# Minibinder mutations against an Actinomycetes carrier domain-containing protein

Target, a carrier domain-containing protein from Actinomycetes: MTTTAKDTAHEDRAQVAPSTGTEALVASVWCELLGVEVGMTDNFFELGGHSLMATQAVFQLADRTGTFLELEAFFDLGTVAGIAAEIDRLREARPTAAASTASGVYEEEL

Starting minibinder: SSKNLSLSELLAAAEKAIKLLARAKAAEEGGEEEEEEEEEEEEELLEEAAEILEEIKENNEEIYNWVIRNIDFILKYL

Predicted structure:
Amino acid sequence: MTTTAKDTAHEDRAQVAPSTGTEALVASVWCELLGVEVGMTDNFFELGGHSLMATQAVFQLADRTGTFLELEAFFDLGTVAGIAAEIDRLREARPTAAASTASGVYEEEL
Amino acid sequence: SSKNLSLSELLAAAEKAIKLLARAKAAEEGGEEEEEEEEEEEEELLEEAAEILEEIKENNEEIYNWVIRNIDFILKYL
């Protein structure tokens, strides 16, 4: 997001641009919840997040990635980069996580 | 709505149940000051949350289990 238009670079407040698609996704979800622009090293709780908002983030990320982050990981990792790395780790450990139920992304467009 | 709730609908229901549990915890802490009315509110909130969680469990045990595993942590760090 921070690299889309050069005329908005000063307004983004994002200190570190995302380097992976997962980082961009996490930053986008946090931005929607917190109402501010978010970079890779921003801490969720320092930006005003709390446990209920962290829960909302877990659920939105679950909807988009098929992974369920433990809430403790949100407190332990704290940053976009940390959360994105954990999502990637979980996806690599269970690449077919959606296969256990009818909730597969490719079938549930209703 | 039917019993076949979407993932997004189930996640929204889980969020609602969690908020009810958080309010029940707040009522419990206040109930030591105003025992009978606070206990009735706490019980009503817990009952509503339980109904939602049971519906979630029937539709998606993974979401239900996540809530159960994480609720104590959520309530600790509100």

All structures and binding effects were computed predictions rather than measurements.

## Tryptophan 66 to methionine, tyrosine 77 to phenylalanine

In the starting template, binder Trp66 on helix 3 contacted target Thr55, Val58, Phe59, Phe68 and Leu71 and hydrogen-bonded to the Leu69 backbone. Binder Tyr77, in the terminal loop, met target Ser51 and Phe75. The candidate was predicted to be far less able to bind. No reliable pose emerged, possibly because methionine could not replace the broad indole ring.

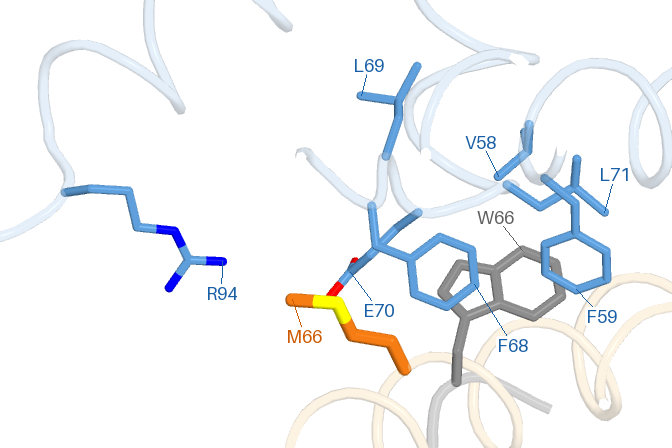
Tryptophan 66 to methionine (old side chain gray, new orange), with target residues including Phe59 and Phe68 in blue. In every panel, a dashed line is a polar contact in that particular model; the text counts only contacts that most of the models share.

## Leucine 7 to methionine, leucine 78 to isoleucine

Binder Leu7 on helix 1 touched target Asp63, and the binder's terminal Leu78 touched target Leu52. On this prediction, the mutations made binding essentially no different. Methionine moved to target Ala62 and Phe68, while isoleucine's backbone hydrogen-bonded to target Ser51, apparently an even trade.

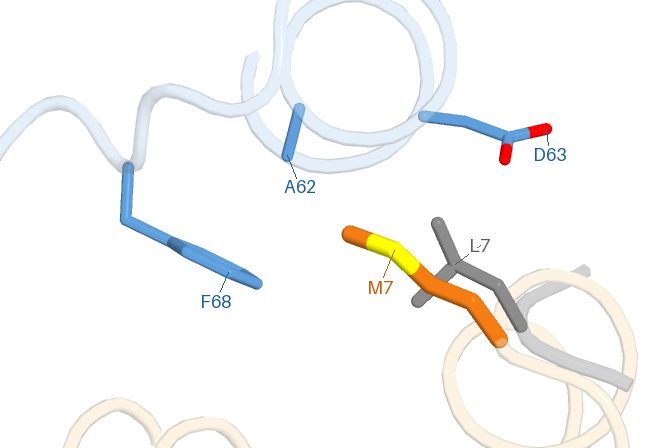
Leucine 7 to methionine, with target Ala62, Asp63 and Phe68.

## Glutamate 62 to leucine, tyrosine 77 to phenylalanine

Binder Glu62 on helix 3 rested against target Phe68; binder Tyr77 offered its ring to target Phe75 and its backbone to Ser51. Under these mutations, computed affinity held steady. Those contacts survived, suggesting that the hydroxyl was dispensable and that losing tryptophan had hurt the first candidate.

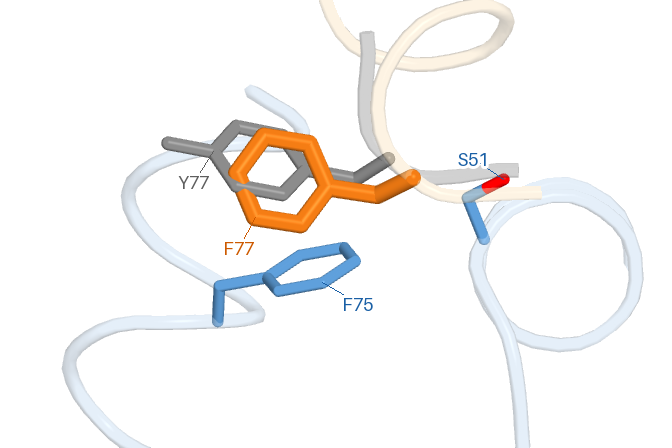
Tyrosine 77 to phenylalanine, with target Ser51 and Phe75.

## Isoleucine 18 to valine, phenylalanine 73 to histidine

Binder Ile18 on helix 1 grazed target Leu52, Thr55 and Phe59, while binder Phe73 on helix 3 met target Glu72 and Phe75. Affinity was expected to stay put. Valine contacted target Thr55 and histidine met target Leu71 and Glu72, perhaps offsetting the lost contact with Phe75.

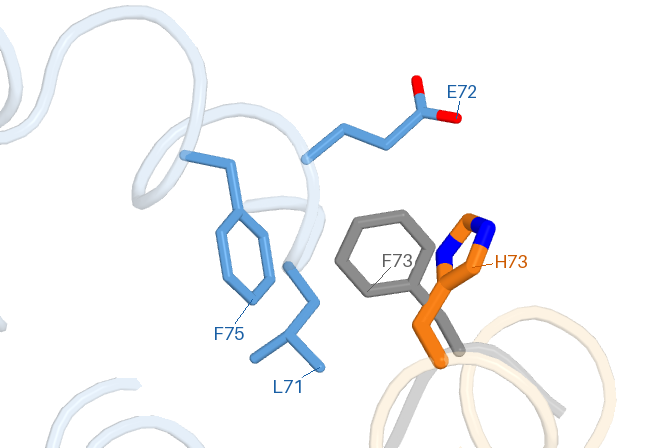
Phenylalanine 73 to histidine, with target Leu71, Glu72 and Phe75.

## Serine 8 to histidine, tryptophan 66 to histidine

Binder Ser8 on helix 1 brushed target Asp63, whereas binder Trp66 spanned a largely hydrophobic patch. The modelled candidate was less able to bind. Binder His8 found no lasting partner and His66 retained only target Phe59, so the smaller, more polar ring probably covered too little.

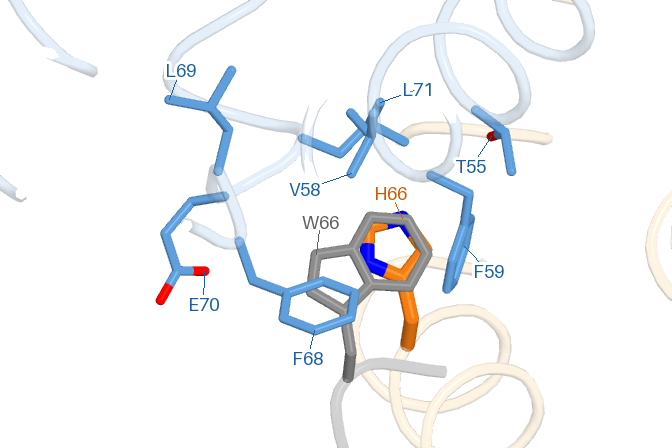
Tryptophan 66 to histidine, with target Thr55, Val58, Phe59, Phe68 and Leu71.

## Serine 8 to histidine, isoleucine 74 to leucine

Binder Ser8 scarcely reached target Asp63; binder Ile74 on helix 3 touched target Leu71 and bonded through its backbone to Ser51. The mutations made predicted binding much weaker. Histidine again lacked a partner, leucine lost the hydrogen bond, and helix 1 shed contacts. Isoleucine's branching may have mattered, although that mutation was never isolated.

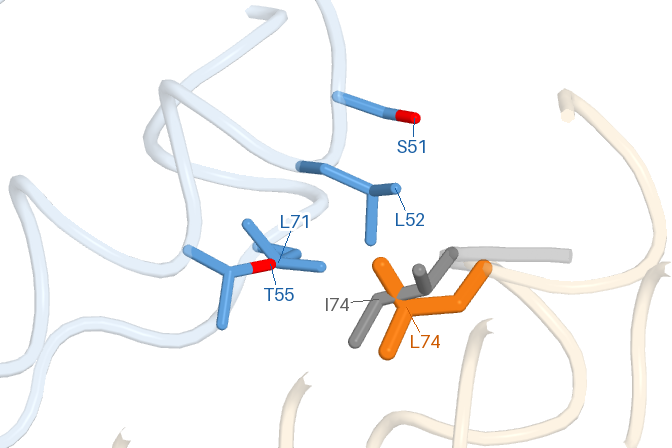
Isoleucine 74 to leucine, with target Ser51 and Leu71.

## Leucine 11 to glutamate, glutamate 62 to leucine

Binder Leu11 on helix 1 lay against target Phe59 and Phe68, sharing the latter with binder Glu62. Computed affinity held about level. Both positions lost target Phe68, but binder Leu7 and Ile63 picked up target Phe59, which may have compensated.

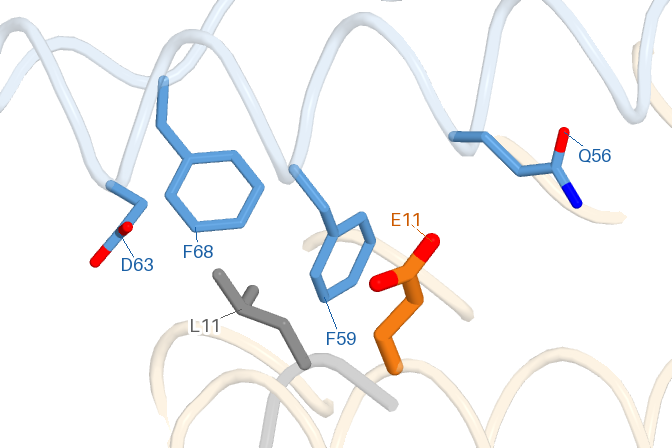
Leucine 11 to glutamate, with target Phe59 and Phe68.

## Leucine 7 to tyrosine, asparagine 70 to alanine

Binder Leu7 touched target Asp63, and binder Asn70 on helix 3 hydrogen-bonded to target Glu70 and the Leu71 backbone. Affinity was expected to decrease sharply. Tyrosine added contact with target Phe68, but alanine's methyl group could make neither hydrogen bond, a plausible source of the loss.

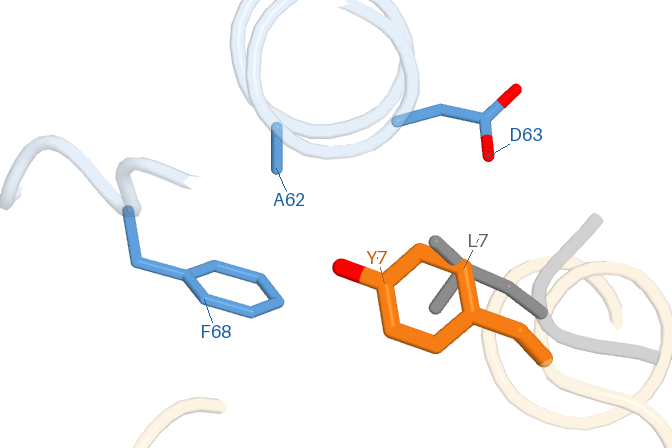
Leucine 7 to tyrosine, with target Ala62, Asp63 and Phe68.

## Leucine 7 to phenylalanine, arginine 69 to tyrosine

Binder Leu7 sat against target Asp63, while binder Arg69 on helix 3 formed a salt bridge with target Glu70. The candidate was predicted to be about as able to bind. Phenylalanine added target Ala62 and Phe68, and tyrosine made no persistent contact. Either the salt bridge mattered little or the added packing balanced its loss.

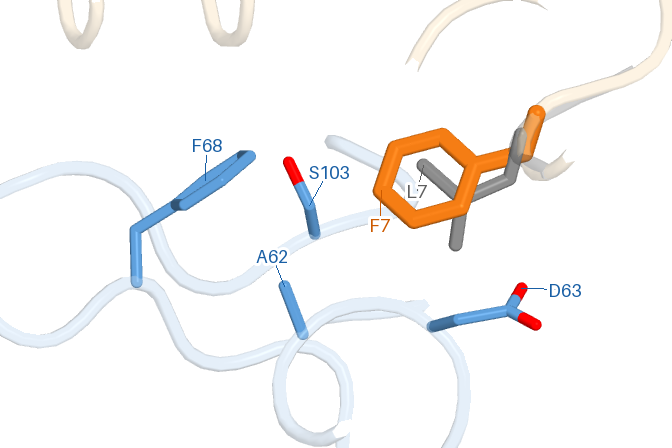
Leucine 7 to phenylalanine, with target Ala62, Asp63 and Phe68.

## Glutamate 15 to leucine, tryptophan 66 to lysine

Binder Glu15 on helix 1 hydrogen-bonded to target Gln56, and binder Trp66 covered the patch around target Phe59. On this prediction, binding became weaker. Leucine lay against target Gln56 and Phe59, but lysine kept only target Phe68. A flexible, charged chain probably suited this patch poorly.

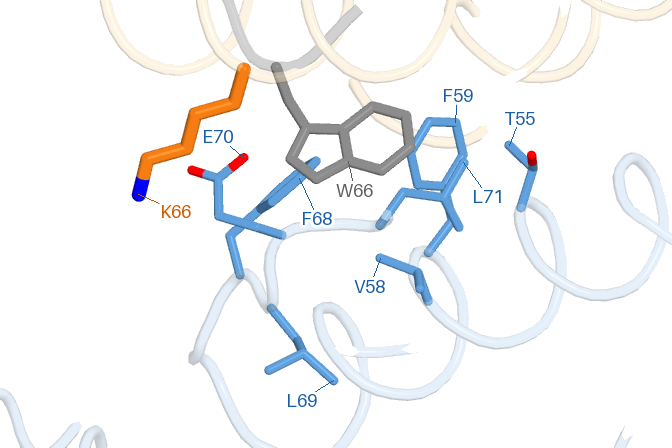
Tryptophan 66 to lysine, with target Val58, Phe59, Phe68 and Leu71.

## Phenylalanine 73 to tyrosine, leucine 78 to methionine

Binder Phe73 contacted target Glu72 and Phe75, and binder Leu78 contacted target Leu52. Under these mutations, modelled affinity held steady. Both conservative replacements kept their partners. Tyrosine also reached target Leu71 and methionine's backbone bonded to target Ser51, apparently adding little.

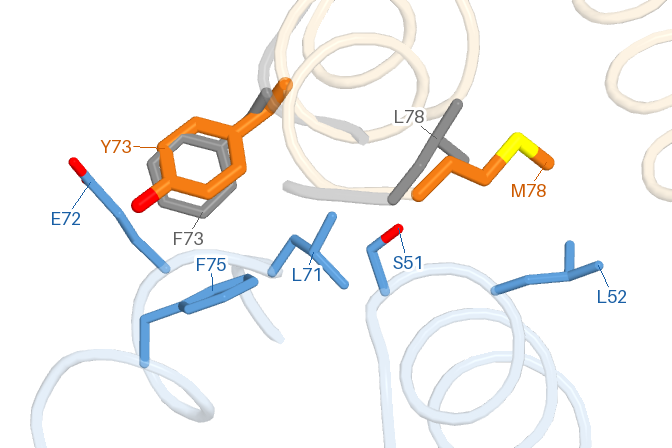
Phenylalanine 73 to tyrosine and leucine 78 to methionine, with target Ser51, Leu52, Glu72 and Phe75.

## Lysine 19 to leucine, phenylalanine 73 to methionine

Binder Lys19 on helix 1 skimmed target Leu52 and Gln56, while binder Phe73 met target Glu72 and Phe75. Affinity was expected to stay roughly unchanged. Leucine settled against target Leu52, and methionine covered target Leu71, Glu72 and Phe75, suggesting that binder position 73 did not require a ring.

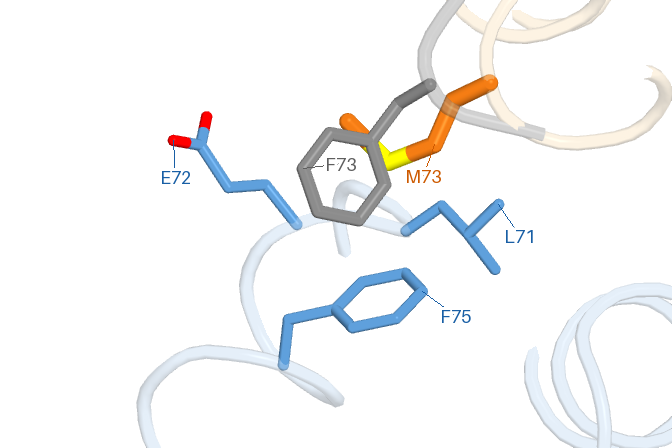
Phenylalanine 73 to methionine, with target Leu71, Glu72 and Phe75.

## Glutamate 15 to leucine, glutamate 62 to valine

Binder Glu15 hydrogen-bonded to target Gln56, and binder Glu62 leaned on target Phe68. The candidate was predicted to be better able to bind and became the template. Leucine contacted target Gln56 and Phe59, and valine target Phe68 and Leu110. Nonpolar chains probably suited these aromatic neighbours, and shedding negative charge may have helped against an acidic target. Neither mutation was tested alone.

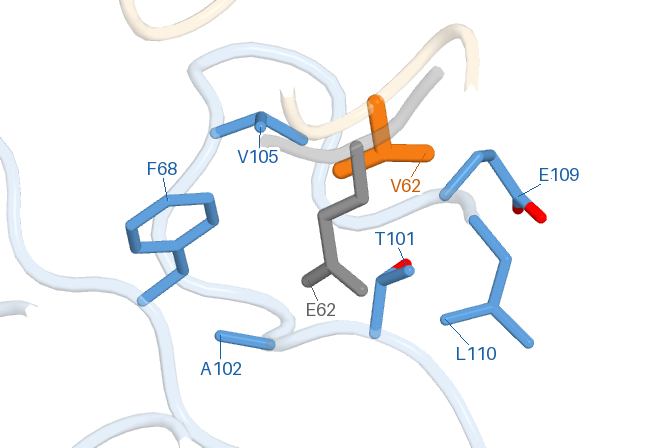
Glutamate 62 to valine, with target Phe68, Glu109 and Leu110.

## Asparagine 60 to serine, leucine 78 to tyrosine

In the new template's loops, Asn60 had no regular target partner and Leu78 only grazed target Ser51. The mutations made computed binding weaker. Serine remained unengaged and tyrosine merely brushed target Ser51 and Leu52, so the contacts did not explain the decline.

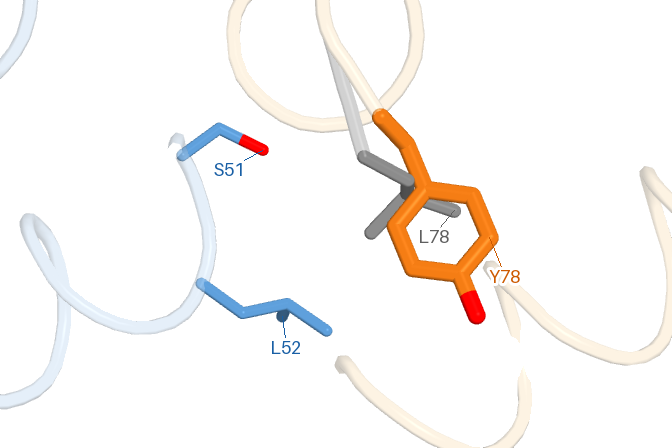
Leucine 78 to tyrosine, with target Ser51 and Leu52.

## Isoleucine 63 to phenylalanine, asparagine 70 to aspartate

Binder Ile63 on helix 3 touched target Phe68, and binder Asn70 bonded to target Glu70 and Leu71. Predicted affinity went down steeply. Phenylalanine kept target Phe68, but aspartate lost the bond to target Glu70, probably through charge repulsion. Binder Trp66 and Ile74 also lost hydrogen bonds, and the bulkier phenylalanine may have contributed.

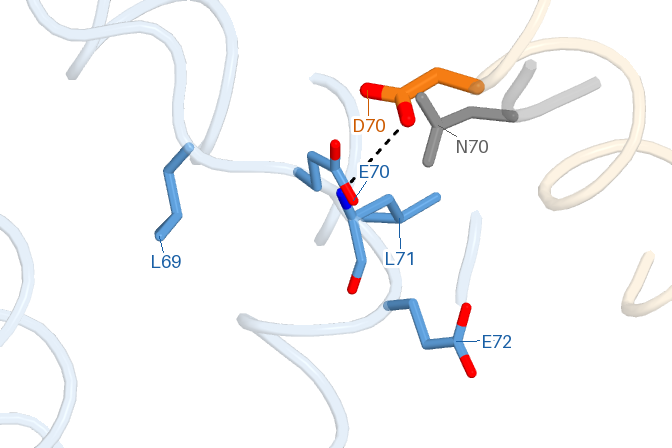
Asparagine 70 to aspartate, with target Glu70 and Leu71.

## Tryptophan 66 to lysine, asparagine 70 to alanine

Binder Trp66 covered the hydrophobic patch, beside the bonds from binder Asn70 to target Glu70 and Leu71. Affinity was expected to decrease. The binder shifted, with lysine touching only target Phe68 and alanine hardly reaching target Leu71, consistent with losing two anchors. The contacts did not explain why the drop was milder than in the earlier alanine candidate.

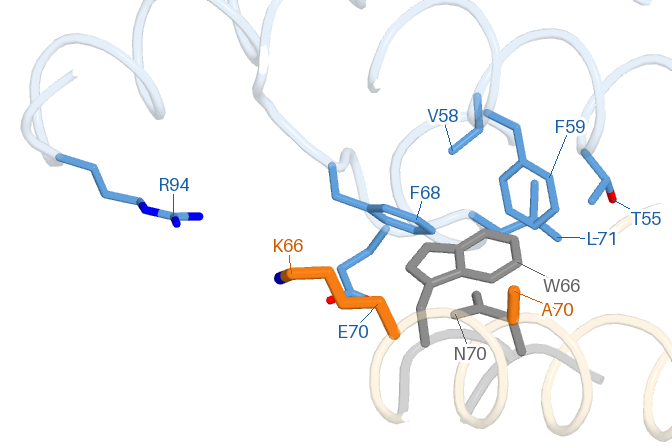
Tryptophan 66 to lysine and asparagine 70 to alanine, with target Phe59, Phe68, Glu70 and Leu71.

## Arginine 69 to proline, phenylalanine 73 to asparagine

Binder Arg69 paired with target Glu70, and binder Phe73 lay across target Leu71, Glu72 and Phe75. The modelled candidate was far less able to bind. Neither replacement made firm contact, and binder Asn70 lost its bond to target Glu70. Since losing the salt bridge had been tolerated, helix distortion by proline or asparagine's poor packing seemed likelier causes.

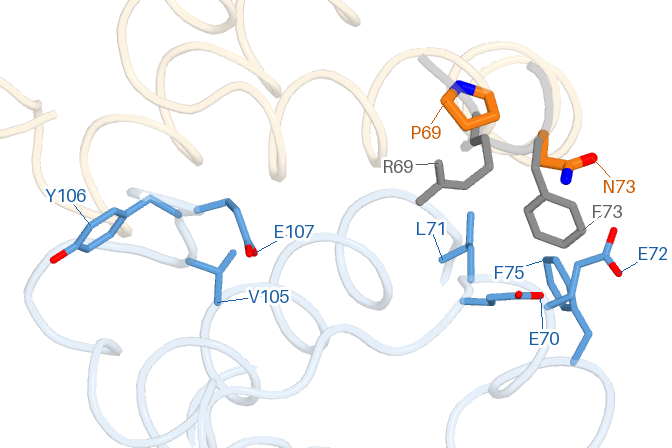
Arginine 69 to proline and phenylalanine 73 to asparagine, with target Glu70, Leu71, Glu72 and Phe75.

## Leucine 11 to phenylalanine, lysine 19 to isoleucine

In this template, binder Leu11 touched target Phe59 and binder Lys19 touched target Leu52. On this prediction, binding became stronger, and both mutations joined the template. Phenylalanine reached target Phe59, Ala62, Asp63 and Phe68, while isoleucine kept target Leu52. Wider aromatic coverage, a more hydrophobic partner for that leucine, or both could have produced the gain.

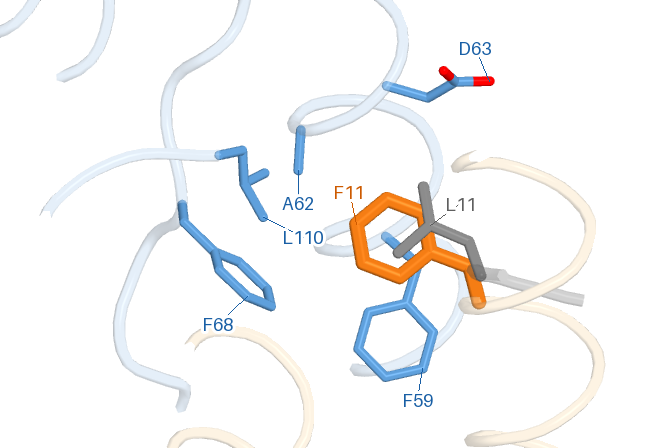
Leucine 11 to phenylalanine, with target Phe59, Ala62, Asp63 and Phe68.

## Leucine 7 to tyrosine, phenylalanine 73 to isoleucine

Binder Leu7 contacted target Asp63 and Leu110, and binder Phe73 spanned target Leu71, Glu72 and Phe75. Computed affinity went down. Tyrosine left target Asp63 and hydrogen-bonded to the Leu110 backbone, while isoleucine retained only target Phe75. Isoleucine's shorter reach may have been responsible, though tyrosine could not be excluded.

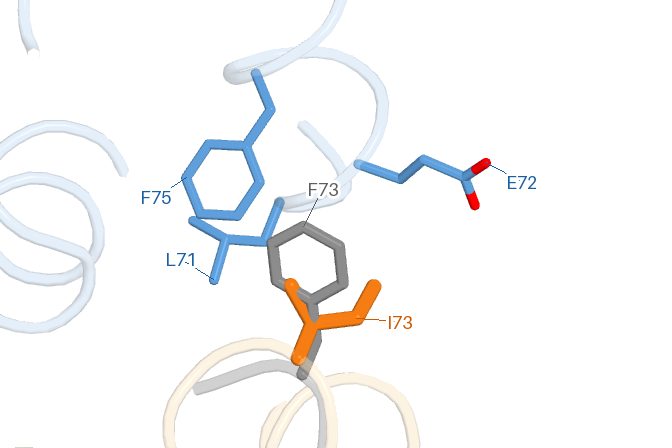
Phenylalanine 73 to isoleucine, with target Leu71, Glu72 and Phe75.

## The final template and what the predictions favored

The best design combined leucine 11 to phenylalanine, glutamate 15 to leucine, lysine 19 to isoleucine and glutamate 62 to valine. It was predicted to bind far better than the start, with a confidently modelled interface.

Final sequence: SSKNLSLSELFAAALKAIILLARAKAAEEGGEEEEEEEEEEEEELLEEAAEILEEIKENNEVIYNWVIRNIDFILKYL

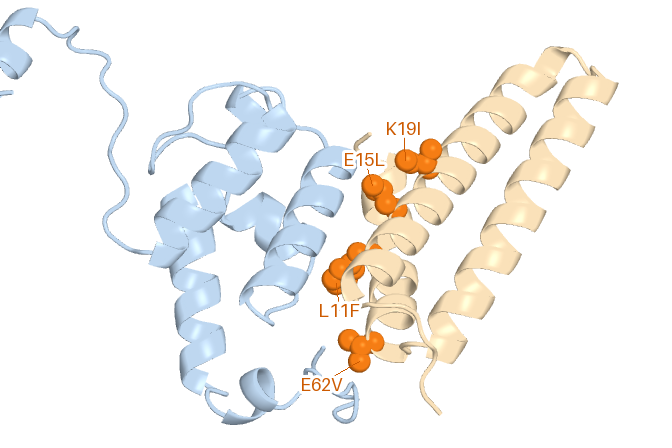
The final complex, with the target pale blue, the binder pale orange and mutated side chains as orange spheres.

On binder helix 3, the predictions favored tryptophan at 66 for the patch around target Phe59 and Phe68, neutral asparagine at 70 for hydrogen bonds to target Glu70 and Leu71, and isoleucine at 74 beside target Ser51. Binder position 73 accepted an aromatic ring or methionine. Around this core, they favored an aromatic residue at binder position 11 and aliphatic ones at 15, 19 and 62, covering target Leu52, Phe59 and Phe68.

Although mutations always came in pairs, the predictions argued against replacing binder Trp66, Asn70 or Ile74, placing proline in helix 3, or putting asparagine or isoleucine at position 73.